Design review of an antibody Fv against a Sphingomonas adhaesiva RelE/ParE family toxin

The starting design was an antibody Fv set against a type II toxin-antitoxin system RelE/ParE family toxin from Sphingomonas adhaesiva, possibly a single domain of it.

Target: MYRDGLERHGVDQAEAYAAGFWETVAFLADFPRAARLRQEVDPPVRAHPYRSHLIVYEIEEDGIAILRIPHAREVWAAD

Starting design: VH: EVQLVQSGAEVKKPGESLKISCKGSGYTFTNSYIGWVRQMPGKGLEWMGFIYPEDSKTNYAPSFQGQVTISADKSISTAYLQWSSLKASDTAMYYCAREDVDEPYPMYDSWGQGTLVTVSS VL: DIQMTQSPSSLSASVGDRVTITCRASQSINDFLAWYQQKPGKAPKLLIYAASTLQSGVPSRFSGSGSGTDFTLTISSLQPEDFATYYCQQLHSRFYTFGQGTKVEIK

Backbone model:
Amino acid sequence: MYRDGLERHGVDQAEAYAAGFWETVAFLADFPRAARLRQEVDPPVRAHPYRSHLIVYEIEEDGIAILRIPHAREVWAAD
Amino acid sequence: EVQLVQSGAEVKKPGESLKISCKGSGYTFTNSYIGWVRQMPGKGLEWMGFIYPEDSKTNYAPSFQGQVTISADKSISTAYLQWSSLKASDTAMYYCAREDVDEPYPMYDSWGQGTLVTVSS
Amino acid sequence: DIQMTQSPSSLSASVGDRVTITCRASQSINDFLAWYQQKPGKAPKLLIYAASTLQSGVPSRFSGSGSGTDFTLTISSLQPEDFATYYCQQLHSRFYTFGQGTKVEIK
């Protein structure tokens, strides 16, 4: 009982995190110009934070193309 | 020079329909999301939703989904907020606001003057 | 939905006072936060976006700080024209939500 409750709690937290991530991706796919525009790169890209990660993408005709999802502390290293 | 000009005040009865407008000028109208915000008498701001006028795709707050219709006519740079059947509880000030999609960060940088809608018997 | 809670709901202050208003998000919004000023009978006016960036034409006595869930609007020396209601808004999630507002009144 005790061990099962703790294991289910951890799984529930992981599922909530993943659900929120995909909700965010769905939002960006529906409204790709809502995210921050990164004009310092050429061509410009869009970047939107989710929790400790940054969703970096470019706009396509019928959605978005996710380029990378760095951890927020690692964003400067990627550039 | 960016301006959002809204249609005039409305006095209506419960059950009537209404469509109010927000006309943008001084910028490329299709280069923005246009949001609608309700303010009930003596209350705070409530976000209702927005539209992307280029493709007319709409995004509604859950509490307003199915309660109002947001639309746009990009050929005349105008967004609309519409009720099919007004209720007394729809009595409020309604603002439109612009989010410029070319700014590096989202915000409502320009607002219409508001349209007062009064619904009473 | 991300809930935005402002504190206090109202305050009384004198000209020259330092005023601090807080806004708390129910989950992280990074720095996707704007502050607005609204005077009676007028449309809201943007003061600050990106949590801390001052909008063009806004006096420098206004400042914003915070990231994640806790945000602060500060007026360093309150002026007569600053008596108004202030709103925060998150623009991070699909549904852009406002705080309930903070009314700043003359003492």

All structures and outcomes here came from computer prediction, and none was measured at the bench. Antibody residues carry H: or L: and are numbered sequentially along each chain, while target residues have no prefix.

The heavy chain gathered H:Tyr33, H:Phe50, H:Lys57 and H:Asn59 around Phe31, with H:Lys57 also forming a salt bridge to Asp30. H:Tyr33, H:Tyr52 and H:Val101 met Arg33, and CDR-H3 reached Arg36, Leu37 and Arg46. In the light chain, L:Asn30, L:Phe32 and L:His92 covered the His48 and Pro49 patch, while L:Arg94 lay against the helix bearing Ala26, Phe27 and Asp30. Each design was built on the best one so far, called the template, and compared with it.

1. L:Arg94Met, in CDR-L3, made binding much less likely by the model. The arginine had hydrogen-bonded to the Ala26 backbone, rested against Phe27 and formed a salt bridge with Asp30. With methionine, the antibody could not be placed reliably. A long nonpolar chain can imitate arginine's stem but not its charged tip, which was probably the important loss.

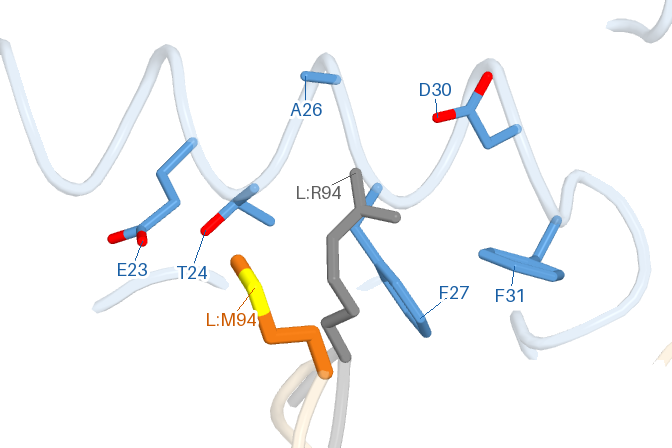
L:Arg94Met beside Ala26, Phe27 and Asp30, with the old side chain in gray, the new one in orange and target residues in blue. In every panel, a dashed line is a polar contact in that particular model; some don't hold up in repeat predictions, and the text doesn't count them.

2. With L:Leu94 in place of arginine (L:Arg94Leu), predicted binding again fell sharply, and the model settled on no dependable arrangement. Leucine might suit the Phe27 ring, but it offers nothing to Asp30 or the Ala26 carbonyl. The starting design remained the template.

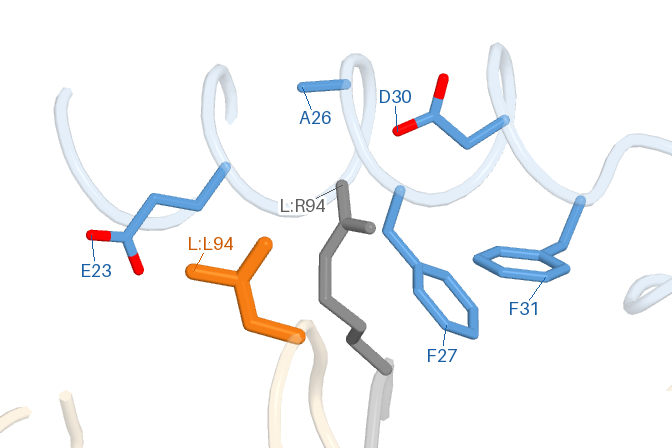
L:Arg94Leu with Ala26, Phe27, Asp30 and Phe31.

3. H:Tyr105Glu, in CDR-H3, strengthened the modelled interaction. Tyrosine had only leaned on Arg36, whereas glutamate kept that contact and added a salt bridge. L:Asp31 also gained a salt bridge to Arg36, and L:Phe32 came to lie against it. A flexible hydrogen-bond acceptor apparently suited this arginine better than an aromatic ring did. This design became the template.

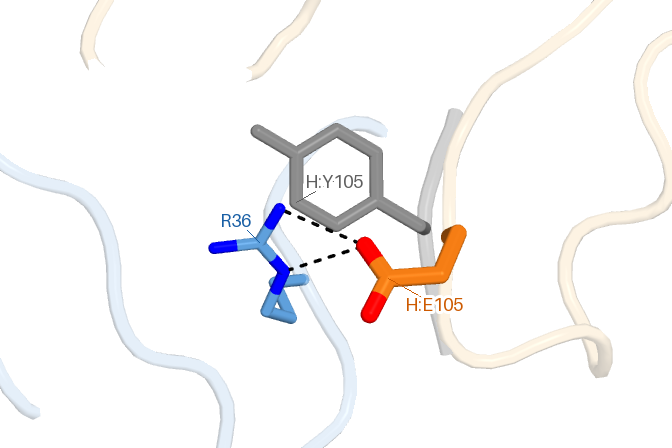
H:Tyr105Glu next to Arg36.

4. H:Glu105Lys left the modelled interaction far weaker. The salt bridge was gone and lysine only grazed Arg36, plausibly because the like charges repelled. The antibody shifted, losing the contacts of H:Tyr33 with Ala34, H:Tyr52 with Arg33 and H:Val101 with Arg46. New contacts from L:His92 to Pro49 and from L:Arg94 to Glu23 did not compensate, and glutamate stayed.

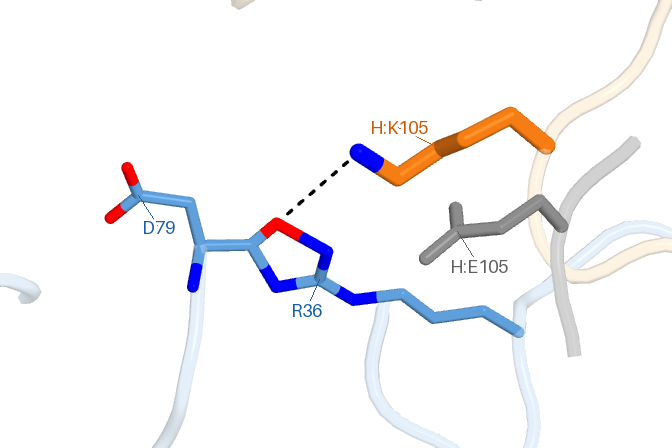
H:Glu105Lys with Arg36 and Asp79.

5. L:His92Tyr and L:Arg94Ile, made together in CDR-L3, gave a design much less likely to bind, by the model. L:His92 had hydrogen-bonded through its backbone to His48 and also to the Pro49 backbone, while L:Arg94 had held the helix. No trustworthy complex emerged. Since the earlier nonpolar replacements of L:Arg94 had done the same alone, the tyrosine could not be judged. Both mutations were dropped.

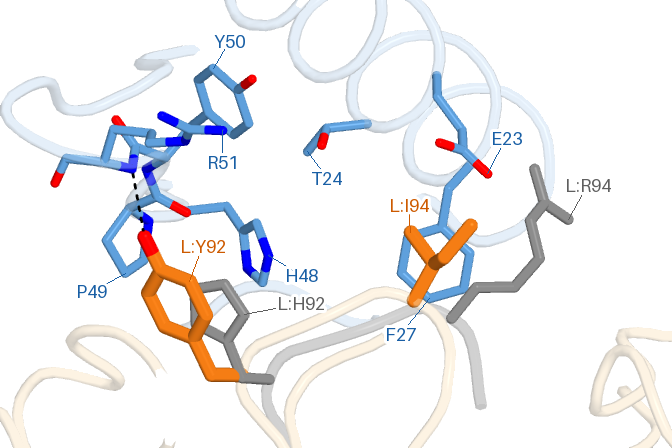
L:His92Tyr and L:Arg94Ile with Phe27, His48, Pro49 and Tyr50.

6. The modelled interaction grew stronger with H:Pro104Gln, in CDR-H3. Proline had made a backbone-to-backbone hydrogen bond with Leu37, while glutamine merely brushed Arg36, Leu37 and Gln39. Those contacts did not explain the gain, though removing the proline ring may have let the loop settle more comfortably. The mutation joined the template.

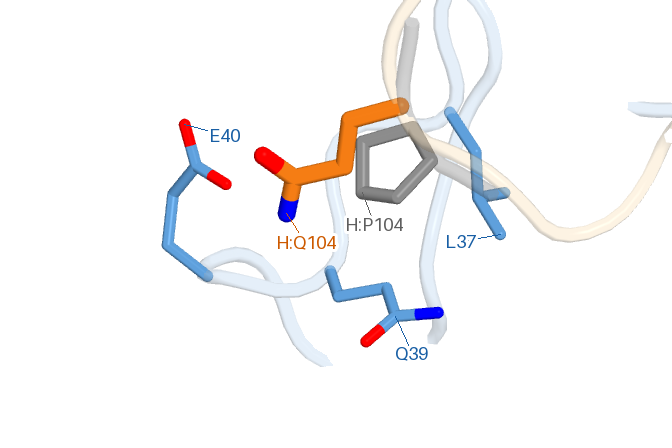
H:Pro104Gln near Leu37, Gln39 and Glu40.

7. Pairing L:Asp31Arg with L:Phe32Met, in CDR-L1, weakened the modelled interaction. The aspartate's salt bridge to Arg36 disappeared, and the new arginine found no lasting partner. Methionine kept the phenylalanine's contacts with His48 and Pro49 but not with Arg36, while L:His92 gained contact with Pro49. Placing a positive charge near Arg36 was a plausible cost, although this design alone could not separate the mutations. The template was unchanged.

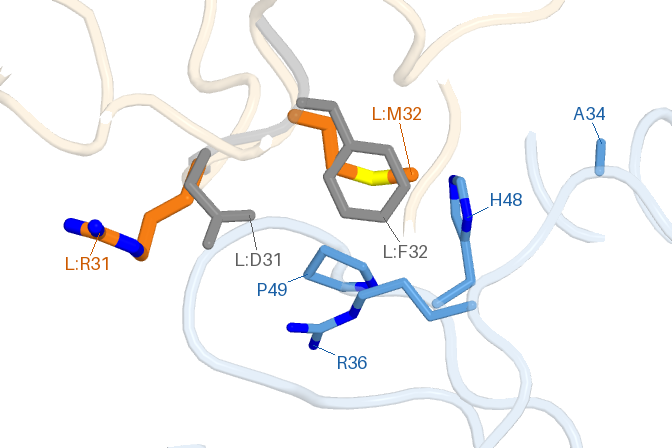
L:Phe32Met and L:Asp31Arg with Arg36, His48 and Pro49.

8. H:Glu103Gln, in CDR-H3, left predicted binding about where it was. Both side chains made only a glancing contact with Leu37, so the charge here seemed to do little at the interface. Glutamate was retained.

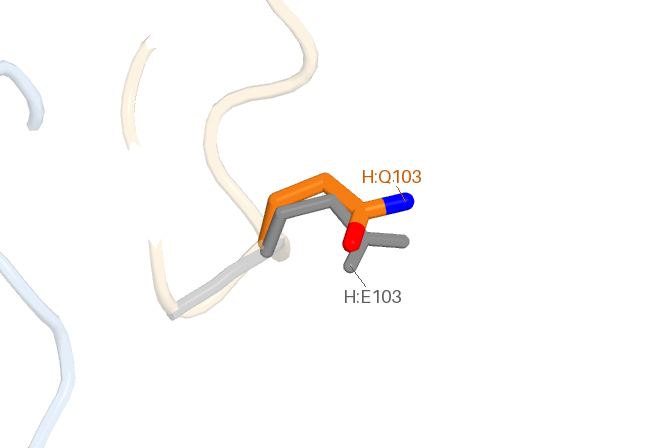
H:Glu103Gln, with no target residue close enough to be drawn.

9. By the model, H:Asn59Leu in CDR-H2 made the antibody less likely to bind. Leucine kept the asparagine's contact with Phe31 and also reached Phe27, but L:Arg94 lost its hydrogen bond to Ala26 and its salt bridge to Asp30. The added hydrophobic contact seems to have come at the expense of a more valuable polar anchor, and it was not adopted.

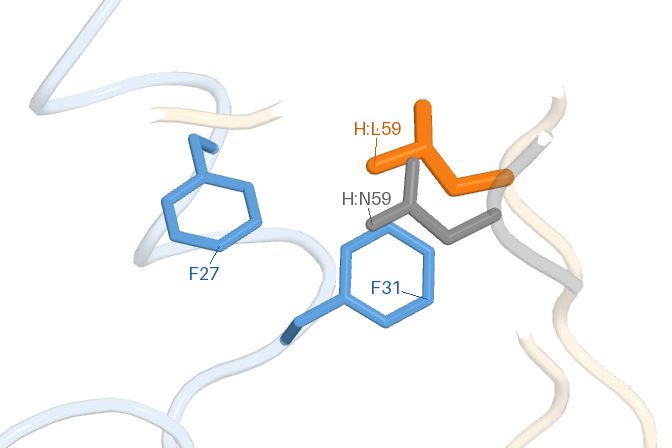
H:Asn59Leu against Phe27 and Phe31.

10. Combining H:Tyr33Asp in CDR-H1 with H:Gln104Gly in CDR-H3 greatly weakened predicted binding. The tyrosine had hydrogen-bonded to the backbones of Phe31 and Arg33 and nestled against both residues and Ala34, whereas the glutamine had been only lightly engaged. Afterwards the model could not position the antibody with any certainty. Losing the ring was the likelier cause, but glycine could also have loosened the loop, and neither mutation was tested alone or kept.

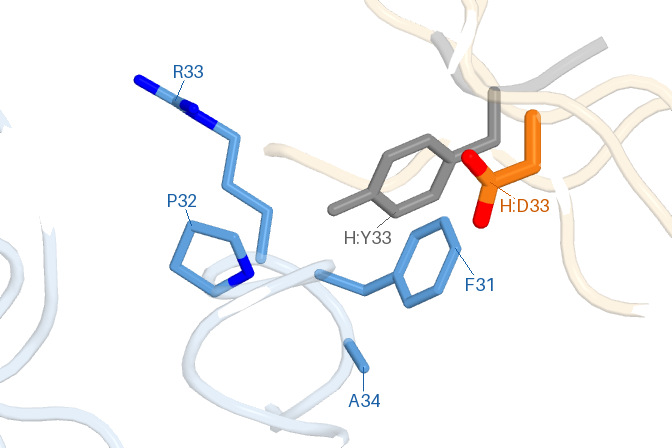
H:Tyr33Asp with Phe31, Pro32, Arg33 and Ala34.

11. L:Asp31Val produced a far weaker modelled interaction. The salt bridge to Arg36 was lost, and valine made no consistent contact with the target. H:Tyr33 picked up a hydrogen bond to the Ala34 backbone, which did not make up the difference. Like the earlier arginine substitution, this suggested that Arg36 needed the acidic partner, so aspartate stayed.

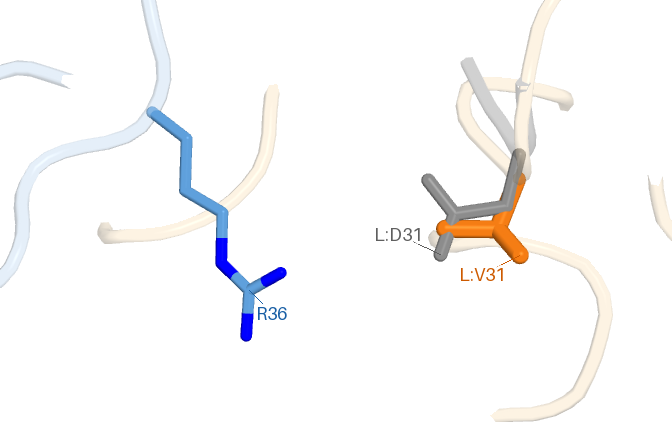
L:Asp31Val beside Arg36.

12. After H:Asn59Arg, the model rated binding much less likely. Asparagine had sat against Phe31, but with arginine there was no reliable complex to inspect. Taken with the leucine result, this hinted that larger side chains crowded the site, and a positive charge may also have competed with H:Lys57 and L:Arg94 around Asp30. The template kept asparagine.

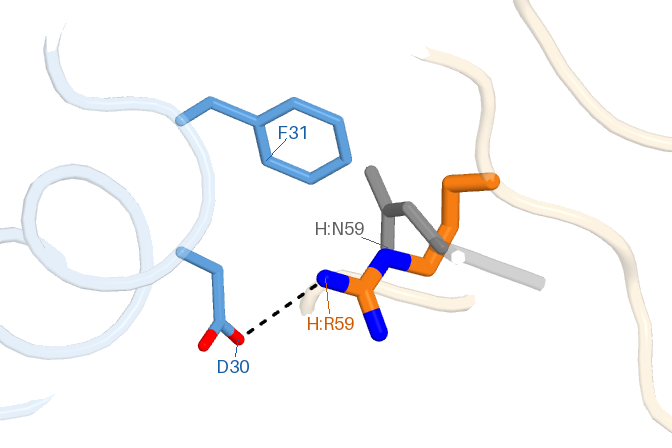
H:Asn59Arg with Asp30 and Phe31.

13. On its own, L:Phe32Met made the modelled interaction stronger. Methionine touched Arg36, His48 and Pro49, just as phenylalanine had. Elsewhere, H:Glu105 gained a salt bridge to Arg38, H:Tyr33 a hydrogen bond to the Ala34 backbone, and L:His92 contact with Pro49. The more pliable side chain may have allowed a closer overall fit. The result also pointed to L:Asp31Arg as the liability in design 7. Methionine was carried forward.

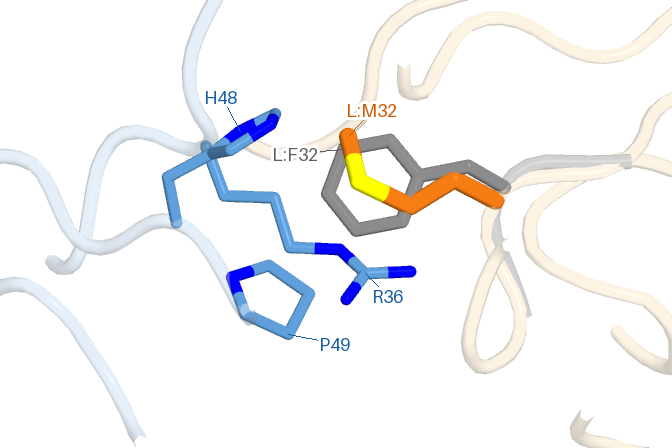
L:Phe32Met among Arg36, His48 and Pro49.

14. H:Glu105Gln made no appreciable difference to the modelled interaction. Glutamine gave up the salt bridges to Arg36 and Arg38, but still lay against Arg36 and hydrogen-bonded to it. A neutral acceptor of the same length therefore appeared sufficient, perhaps because L:Asp31 already supplied a negative charge. The template kept glutamate.

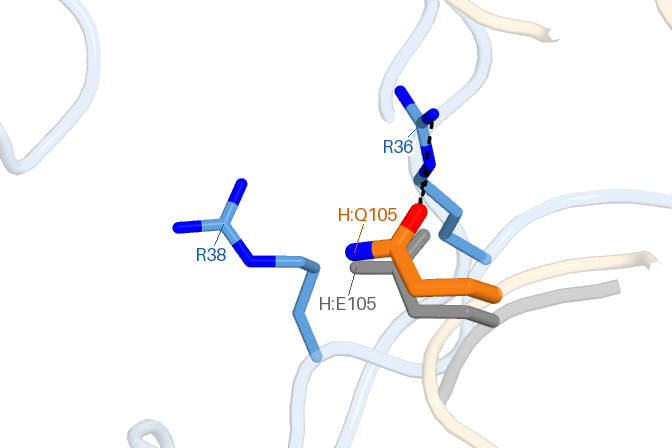
H:Glu105Gln with Arg36 and Arg38.

15. H:Pro106Ile in CDR-H3 and L:Ala50Ser in CDR-L2 together made binding more likely, by the model. Proline had only skimmed Ala34 and Arg36, whereas isoleucine sat against Ala35 and Arg36. Serine turned alanine's faint contact with Arg36 into a hydrogen bond. H:Tyr33 lost its bond to the Ala34 backbone, and H:Glu105 no longer packed against Arg36. Enclosing the arginine with both nonpolar and polar partners probably helped, though neither mutation could be credited separately. Both entered the template.

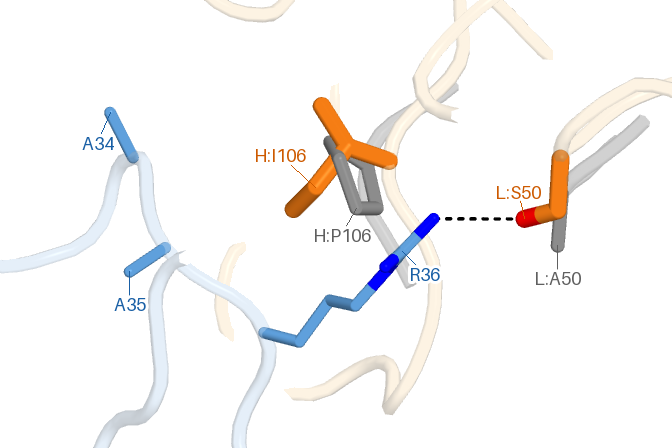
H:Pro106Ile and L:Ala50Ser with Ala34, Ala35 and Arg36.

16. The modelled interaction became much weaker with H:Phe50Tyr, in CDR-H2. The ring still met Phe31, but H:Tyr33 lost its hydrogen bond to that residue's backbone. Farther away, L:Asn30 lost a hydrogen bond to the Arg51 backbone, and L:His92 stopped packing against His48. The added hydroxyl may have lacked room or a partner, unsettling the fit of both chains. Phenylalanine was kept.

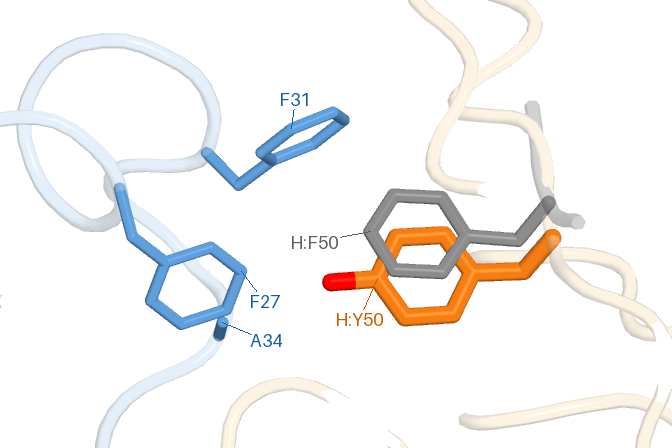
H:Phe50Tyr with Phe27, Phe31 and Ala34.

17. H:Asp102Leu, in CDR-H3, left the predicted chance of binding essentially unchanged. Aspartate and leucine alike sat at the fringe of Leu37, so the nonpolar side chain apparently found no useful surface. The template stood.

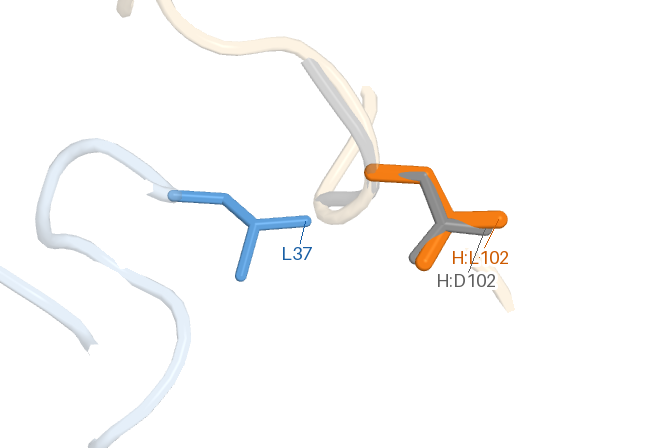
H:Asp102Leu near Leu37.

Design 15 was the best overall, carrying H:Pro104Gln, H:Tyr105Glu, H:Pro106Ile, L:Phe32Met and L:Ala50Ser. Its modelled interaction was far stronger than that of the starting design, and its interface was predicted with confidence. In this complex, the backbone of H:Gln104 hydrogen-bonded to Arg38.

Final design: VH: EVQLVQSGAEVKKPGESLKISCKGSGYTFTNSYIGWVRQMPGKGLEWMGFIYPEDSKTNYAPSFQGQVTISADKSISTAYLQWSSLKASDTAMYYCAREDVDEQEIMYDSWGQGTLVTVSS VL: DIQMTQSPSSLSASVGDRVTITCRASQSINDMLAWYQQKPGKAPKLLIYSASTLQSGVPSRFSGSGSGTDFTLTISSLQPEDFATYYCQQLHSRFYTFGQGTKVEIK

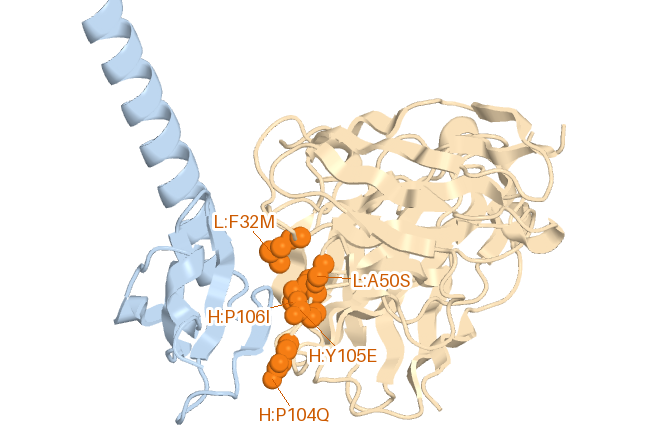
The whole final complex, with the target in pale blue, the antibody in pale orange and side chains that differ from the start as orange spheres.

The predictions favored surrounding Arg36 with hydrogen-bond acceptors and nonpolar support. That meant aspartate at L:31, glutamate or glutamine at H:105, and isoleucine at H:106 with serine at L:50, a pair tested only together. Flexible methionine at L:32 was preferred to phenylalanine for bridging Arg36, His48 and Pro49. Glutamine was preferred to proline at H:104, for reasons that remained unclear.

On the helix, the model favored arginine at L:94, which served Ala26, Phe27 and Asp30 at once. Around Phe31 it preferred phenylalanine at H:50 and the compact asparagine at H:59. H:Tyr33 and L:His92 made close polar and packing contacts and looked worth preserving, although neither was mutated alone. H:102 and H:103 tolerated the substitutions tried without any gain.

The changes to avoid, by these predictions, were positive charges facing Arg36, loss of the acid at L:31, nonpolar replacements for L:Arg94, and extra bulk or a hydroxyl beside Phe31.